Changing a nanobody against a DUF4242 domain-containing protein

Target, a DUF4242 domain-containing protein: MREAARYVSVGQVIRSYLVECYWPGVTTAAYAETVDRVAATALPADGGVRFLGSLLVPVDEVVFYRFSGQSRTDVERACTAAELPFQRVLEYVTTAPTPHPA

Starting nanobody, numbered sequentially along the chain: QVQLQESGGGLVQAGGSLRLSCAASAAVSEFLVYGWYRQAPGKERAAAAAATSGGYTSAADSVKGRFTISRDNAKNTVYLQMNSLKPEDTAVYYCAAALRSDPSKQYWGQGTQVTVSS

Predicted starting complex, target first:
Amino acid sequence: MREAARYVSVGQVIRSYLVECYWPGVTTAAYAETVDRVAATALPADGGVRFLGSLLVPVDEVVFYRFSGQSRTDVERACTAAELPFQRVLEYVTTAPTPHPA
Amino acid sequence: QVQLQESGGGLVQAGGSLRLSCAASAAVSEFLVYGWYRQAPGKERAAAAAATSGGYTSAADSVKGRFTISRDNAKNTVYLQMNSLKPEDTAVYYCAAALRSDPSKQYWGQGTQVTVSS
Repeated sequence: MREAARYVSVGQVIRSYLVECYWPGVTTAAYAETVDRVAATALPADGGVRFLGSLLVPVDEVVFYRFSGQSRTDVERACTAAELPFQRVLEYVTTAPTPHPA
Repeated sequence: QVQLQESGGGLVQAGGSLRLSCAASAAVSEFLVYGWYRQAPGKERAAAAAATSGGYTSAADSVKGRFTISRDNAKNTVYLQMNSLKPEDTAVYYCAAALRSDPSKQYWGQGTQVTVSS
């Protein structure tokens, strides 16, 4: 009798990732189209990667895409599915915002 | 702040169809992503179908070919057309969306019950 594999749902660890994309000659139109395509690869049927937004740094001609997910590998798969050439994927942390003084 | 309100749920026999509606307090043209999630009894909430403003769509394997997501910008509404319904589709269905201006903030509706009887 074959023993059934038991999949146990454990608490997910959700991490934040920054995807660095050097983009010489970037235009606003190309950037906007790419944002939509990147968001599409993080749609929920894909399991656990969520697009959090992006930053264009015009002086450096670099776009940073923000994701949350369980692993770097999951973020890399999403980027590859979007045909998004990237230099690296970095986990990052944030600090709580400083409250505005009254 | 975006408010989302689902409607169109109810009881339907297996093989039947329903269309869910999600009325939005913000222009749906401002959504970067929008979608439908569902939570069946005893299970975690999971995505059923989702779309981007540019027209990309996705659906869970269990509903591919049966569920279609759409929107109507003039009526400020997102839809889920559900065909060939199965008892396994019984769940509370939630509309969710994120704005282009801040995709990290996800807005949720209150949910609508869909019950599919055999």

All structures and binding outcomes here are computed predictions, not laboratory measurements.

Step 1. Is the V33I variant predicted to be the better binder here? Prediction: No, it is predicted to be far worse than the template, meaning the best design so far, which for now is the starting nanobody. Binder Val33, in CDR1, rests against target Leu43. Isoleucine keeps the branched, hydrophobic character and adds just one carbon, yet the variant has no reliable placement on the target. There may be little spare room at this contact, and valine stays.

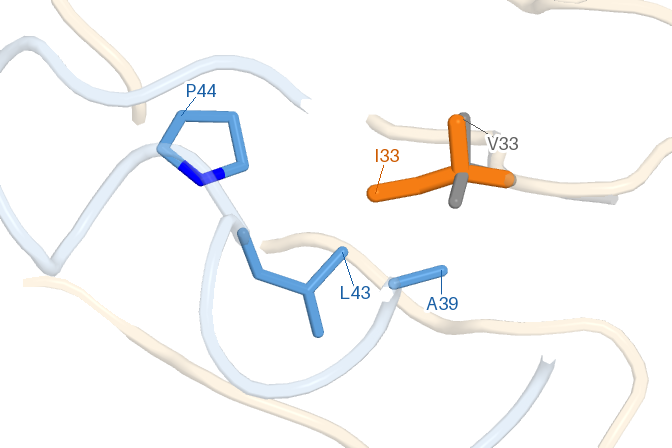
V33I overlaid on the template's pose, with the old side chain in gray, the new one in orange, and target Ala39, Leu43 and Pro44 in blue. Each close-up shows one of several predicted models, with close polar atoms joined by dashes; some don't hold up in repeat predictions, and the text doesn't count them.

Step 2. May I ask whether Q106R is bad news for binding? Prediction: Yes, it is very bad news for modelled binding. Binder Gln106, in CDR3, only grazes target Arg50, and with arginine in its place no convincing complex emerges. The change puts a positive charge near another positive charge, so repulsion is a plausible cause. The template keeps its neutral glutamine.

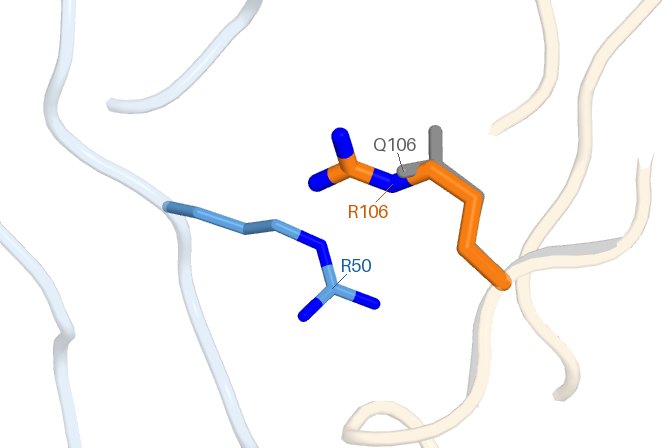
Q106R overlaid on the template's pose, with target Arg50.

Step 3. Would you expect S53R to help this binder engage the target? Prediction: No, it should hinder engagement severely. Binder Ser53, in CDR2, hydrogen-bonds to Asp36 on a target helix. Arginine could in principle form a salt bridge with that acidic residue, but the variant's binding position becomes uncertain. Its long side chain may not fit where serine's short hydroxyl reaches, so the change is dropped.

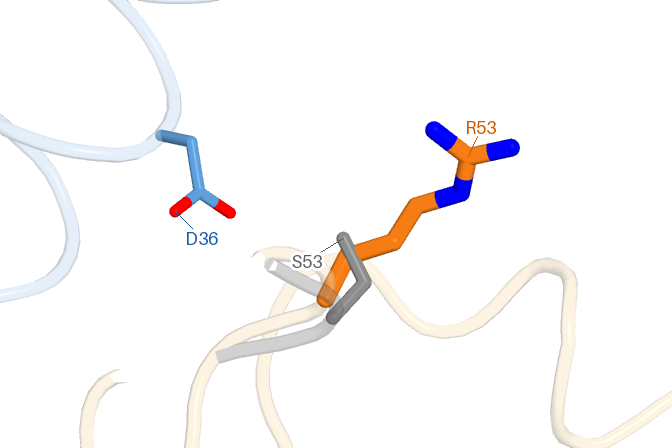
S53R overlaid on the template's pose, with target Asp36.

Step 4. Is the T57V variant worth synthesizing if my goal is tighter binding? Prediction: No, it is expected to bind far worse. Binder Thr57, in CDR2, makes only glancing contact with target Leu43. Valine has nearly the same shape, with a methyl in place of the hydroxyl, but yields no dependable pose. So faint a contact does not explain so large a loss. Threonine stays.

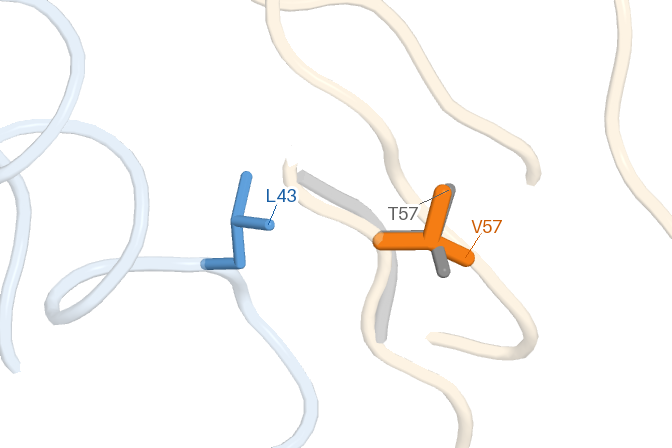
T57V overlaid on the template's pose, with target Leu43.

Step 5. How does G54A look for binding? Prediction: Poor; computed binding deteriorates sharply. Binder Gly54, in CDR2, uses its backbone to hydrogen-bond to target Asp36, and the alanine variant cannot be placed with confidence. Glycine allows close approaches and backbone angles that other residues disfavor, so even a methyl group might disturb this loop. Glycine is retained.

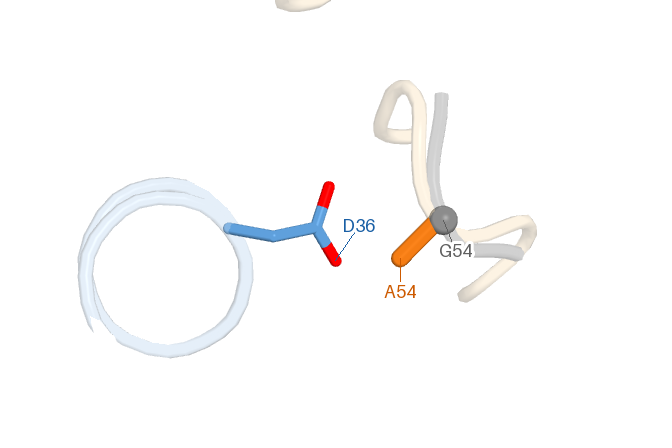
G54A overlaid on the template's pose, with target Asp36.

Step 6. Is Y56W predicted to strengthen or weaken binding to the target? Prediction: It is predicted to weaken it greatly. Binder Tyr56, in CDR2, lies along the target helix against Asp36, Arg37 and Ala40. Tryptophan is also aromatic, but no clear binding arrangement is found for it. Its larger double ring may be a poor match for this surface, and tyrosine remains.

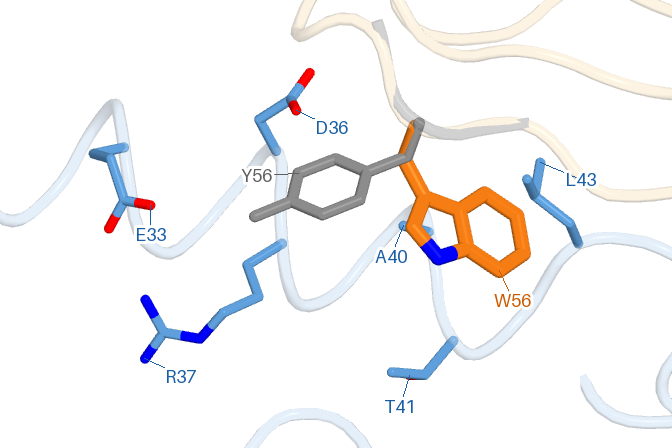
Y56W overlaid on the template's pose, with target residues including Glu33, Asp36, Arg37 and Ala40.

Step 7. Is the S58T variant predicted to be a better binder than the template? Prediction: No, it is predicted to be much worse. Binder Ser58, in CDR2, sits against target Leu43. Threonine preserves the hydroxyl but adds a methyl close to the backbone, and the resulting complex is uncertain. Crowding is a reasonable guess, and the template keeps serine.

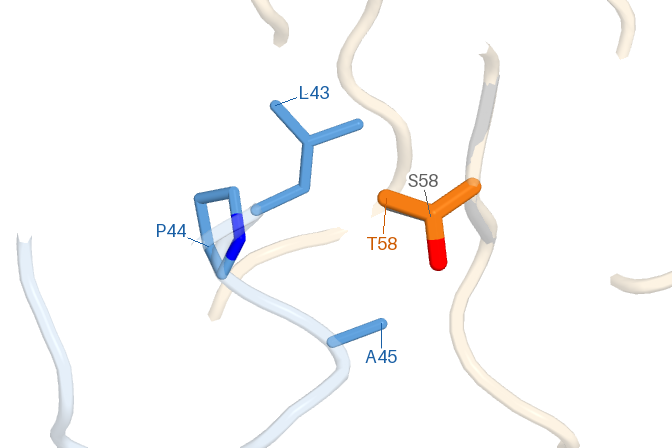
S58T overlaid on the template's pose, with target Leu43, Pro44 and Ala45.

Step 8. If you don't mind my asking, is G54V bad news for binding? Prediction: Yes, predicted binding falls steeply. Where binder Gly54 offers a backbone hydrogen bond to target Asp36, the branched valine leaves the nanobody without a credible pose. Together with the alanine result, this suggests that the position needs glycine's flexibility or its lack of bulk. The change is set aside.

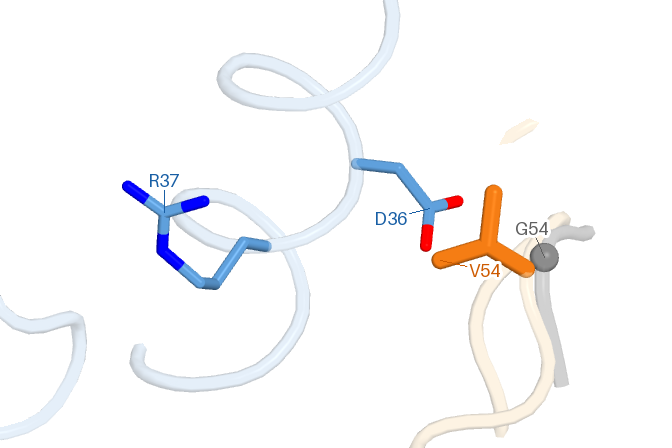
G54V overlaid on the template's pose, with target Asp36 and Arg37.

Step 9. Would you expect A59M to help the nanobody engage the target? Prediction: Yes, it should help, and this variant becomes the template. Binder Ala59, in CDR2, just brushes target Ala45, while the longer methionine has no consistent target contact. Nearby, target Pro44 gains packing from binder Ser58 and loses it from the binder's framework residues Tyr37 and Ala47. The benefit may therefore be indirect, perhaps through how CDR2 sits, though the contacts do not settle this.

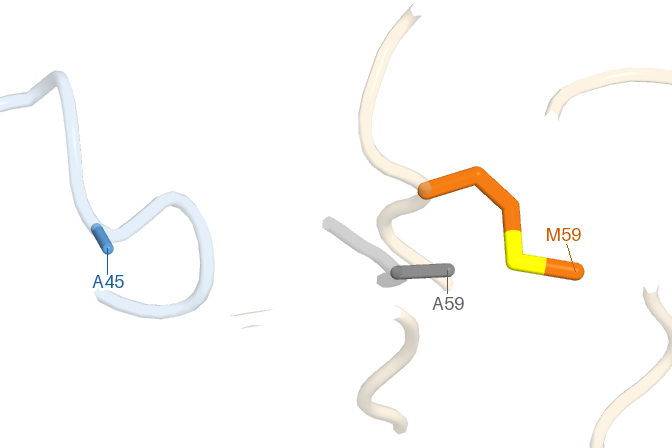
A59M in close-up, with target Ala45.

Step 10. Is Y107Q worth making if I want tighter binding? Prediction: No, it is expected to bind far worse than the template carrying Met59. Binder Tyr107, in CDR3, has no lasting contact with the target, yet the glutamine variant cannot be positioned reliably. The interface offers no explanation, although the aromatic ring might support the nanobody's own structure. Tyrosine is kept.

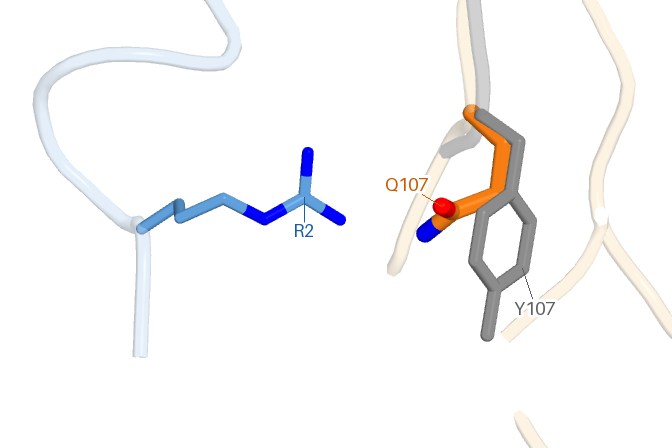
Y107Q overlaid on the template's pose, with target Arg2.

Step 11. How does K105R look for binding? Prediction: Poor; modelled binding deteriorates. Binder Lys105, in CDR3, makes no persistent target contact, whereas arginine lightly touches target Arg50. Binder Ser58 also loses its packing against target Pro44. The charge is unchanged, but bringing it up to a positive target residue while giving up a contact elsewhere may account for the decline. Lysine stays.

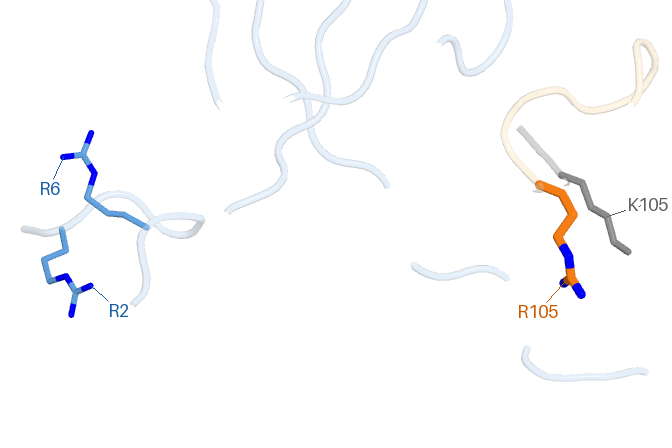
K105R in close-up, with target Arg2 and Arg6.

Step 12. Is G54S predicted to strengthen or weaken binding? Prediction: It is predicted to weaken it severely. Binder Ser54 hydrogen-bonds to target Asp36, as the glycine backbone does, but the nanobody shifts. Target Asp36 gains packing from binder Leu32 and a salt bridge from binder Arg100, while losing its hydrogen bonds to binder Thr52 and Ser53. Binder Ser58 also leaves target Pro44. Alanine, valine and serine all fare badly here, which suggests that having a side chain at all is the difficulty. The template keeps glycine.

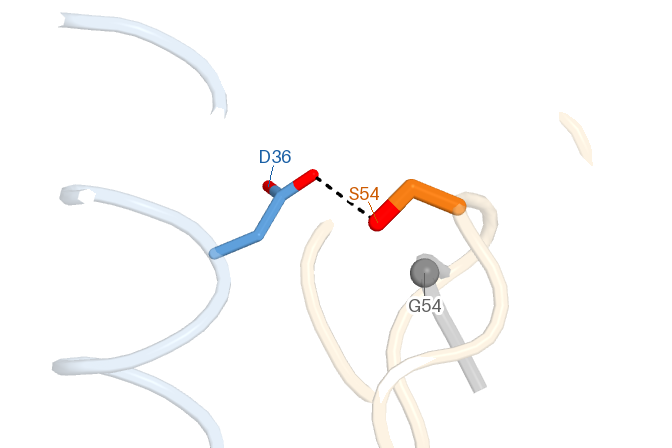
G54S in close-up, with target Asp36.

Step 13. Is the T52S variant predicted to be the better binder? Prediction: Yes, it is predicted to be better, and T52S joins A59M in the template. Binder Thr52, in CDR2, hydrogen-bonds to target Asp36 and nestles against Asp36, Ala39, Ala40 and Leu43. Serine, one methyl smaller, touches only Asp36 and bonds to its backbone. The nanobody moves as well: its Leu32 gains contact with target Asp36, its Val33 trades target Leu43 for Ala39, and its Tyr56 leaves target Ala40 and hydrogen-bonds to Glu33. Binder Ser53 loses its bond to target Asp36. Removing the methyl may let the binder settle more favorably along the helix, even though position 52 itself touches less.

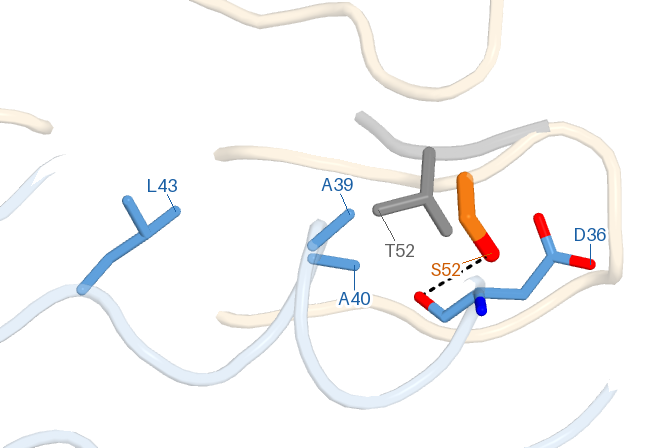
T52S in close-up, with target Asp36, Ala39, Ala40 and Leu43.

Step 14. Could you tell me whether S58L is bad news for binding? Prediction: Yes, computed binding is far worse. In the current template, binder Ser58 hydrogen-bonds to the backbone of target Ala40 and rests against Thr41. Leucine is larger and its side chain cannot make that bond, and the variant gives no trustworthy pose. Since threonine also fares badly in the starting design despite its hydroxyl, small size probably matters here. Serine remains.

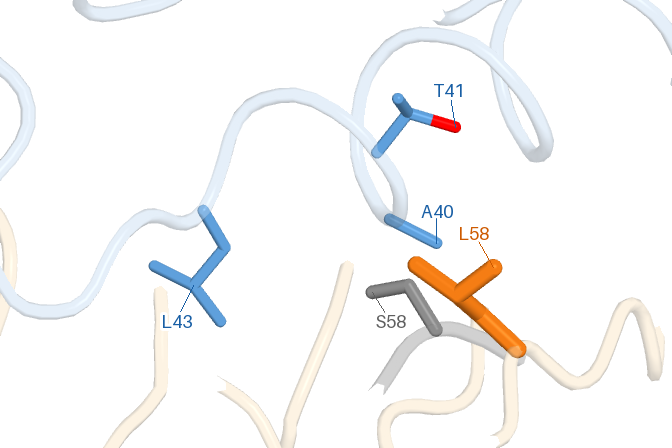
S58L in close-up, with target Ala40, Thr41 and Leu43.

Step 15. Would you expect Q106R to help engagement in the template carrying T52S+A59M? Prediction: No, it should hinder engagement greatly. Binder Gln106 now both hydrogen-bonds to target Arg50 and lies against it. As in step 2, arginine leaves the complex poorly defined. Glutamine can accept a hydrogen bond from that target residue, whereas an arginine side chain offers donors and a like charge. The charge clash could explain both results, and glutamine stays.

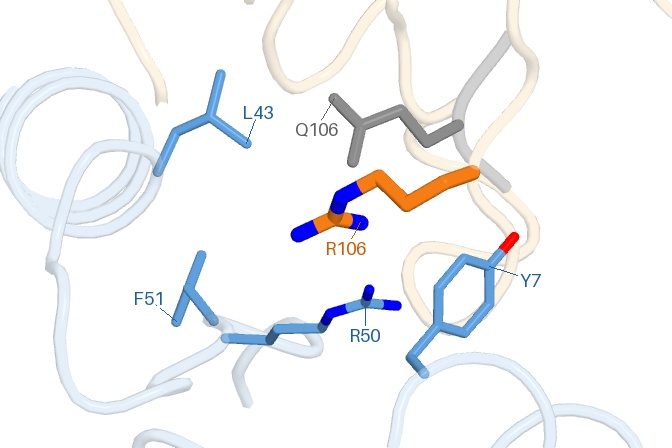
Q106R in close-up, with target Tyr7, Leu43, Arg50 and Phe51.

Step 16. Is the S104A variant worth synthesizing for tighter binding? Prediction: Probably not; predicted binding looks about the same. Binder Ser104, in CDR3, makes a backbone hydrogen bond to target Arg50, and it pairs backbone to backbone with target Leu52 while packing against it. Alanine preserves all of this, which suggests that the hydroxyl contributes little. Binder Ser52 loses its bond to the backbone of target Asp36, at no evident cost. The template is unchanged.

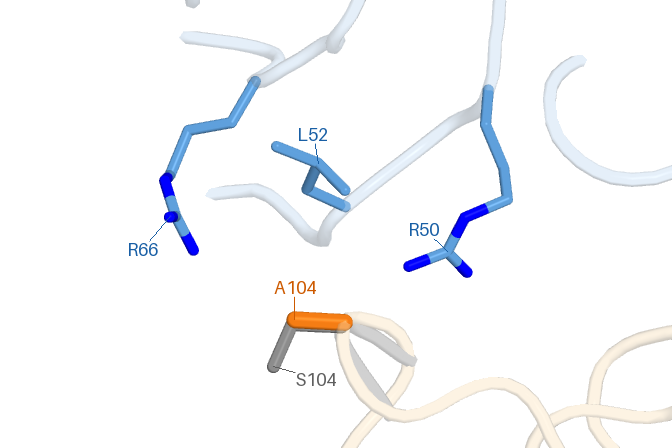
S104A in close-up, with target Arg50, Leu52 and Arg66.

The best design overall carries T52S+A59M and is predicted to bind far better than the starting nanobody, with a confidently modelled interface.

Its sequence is: QVQLQESGGGLVQAGGSLRLSCAASAAVSEFLVYGWYRQAPGKERAAAAAASSGGYTSMADSVKGRFTISRDNAKNTVYLQMNSLKPEDTAVYYCAAALRSDPSKQYWGQGTQVTVSS

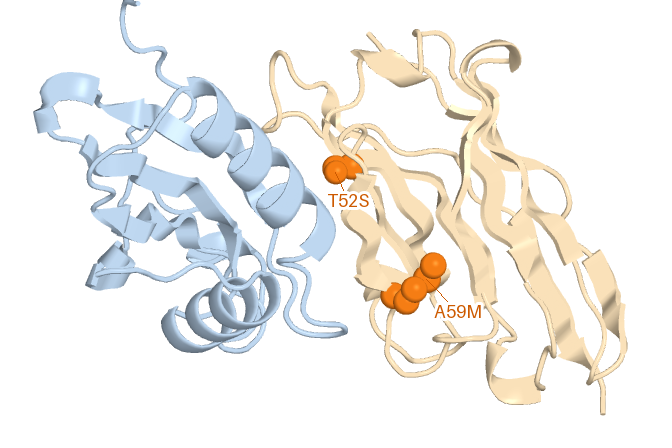
The whole final complex, with the target in pale blue, the binder in pale orange and the side chains changed by T52S+A59M as orange spheres.

What does this target want from a binder? The predictions favor one that covers both the target helix from Glu33 to Thr41 and the strand from Arg50 to Gly53. In CDR1, aliphatic side chains supply the packing: binder Leu32 spans target Val35, Asp36, Ala39 and Phe51, and the compact binder Val33 meets target Ala39. In CDR2, small serines at binder positions 52 and 58 reach the helix backbone at target Asp36 and Ala40. Binder Tyr56 lies along the helix and bonds to target Glu33. Binder Arg100 adds a salt bridge to target Asp36, though no step tests its value.

On the strand, binder Pro103 and Ser104 combine packing with backbone hydrogen bonds, and alanine serves about as well at 104. Target Arg50 is better matched by neutral glutamine than by arginine at binder position 106. The predictions also favor the binder's Gly54, Thr57, Met59 and Tyr107, although none is among the final design's steady contacts.

The predictions argue against extra bulk at binder positions 33, 52, 56 and 58, against replacing Gly54, and against arginine at 53, 105 or 106. Several of these preferences are tested only before T52S shifts the pose, so they are less certain for the final design. Where the binder meets the helix, the predictions favor a close fit, and even one added methyl group can be costly.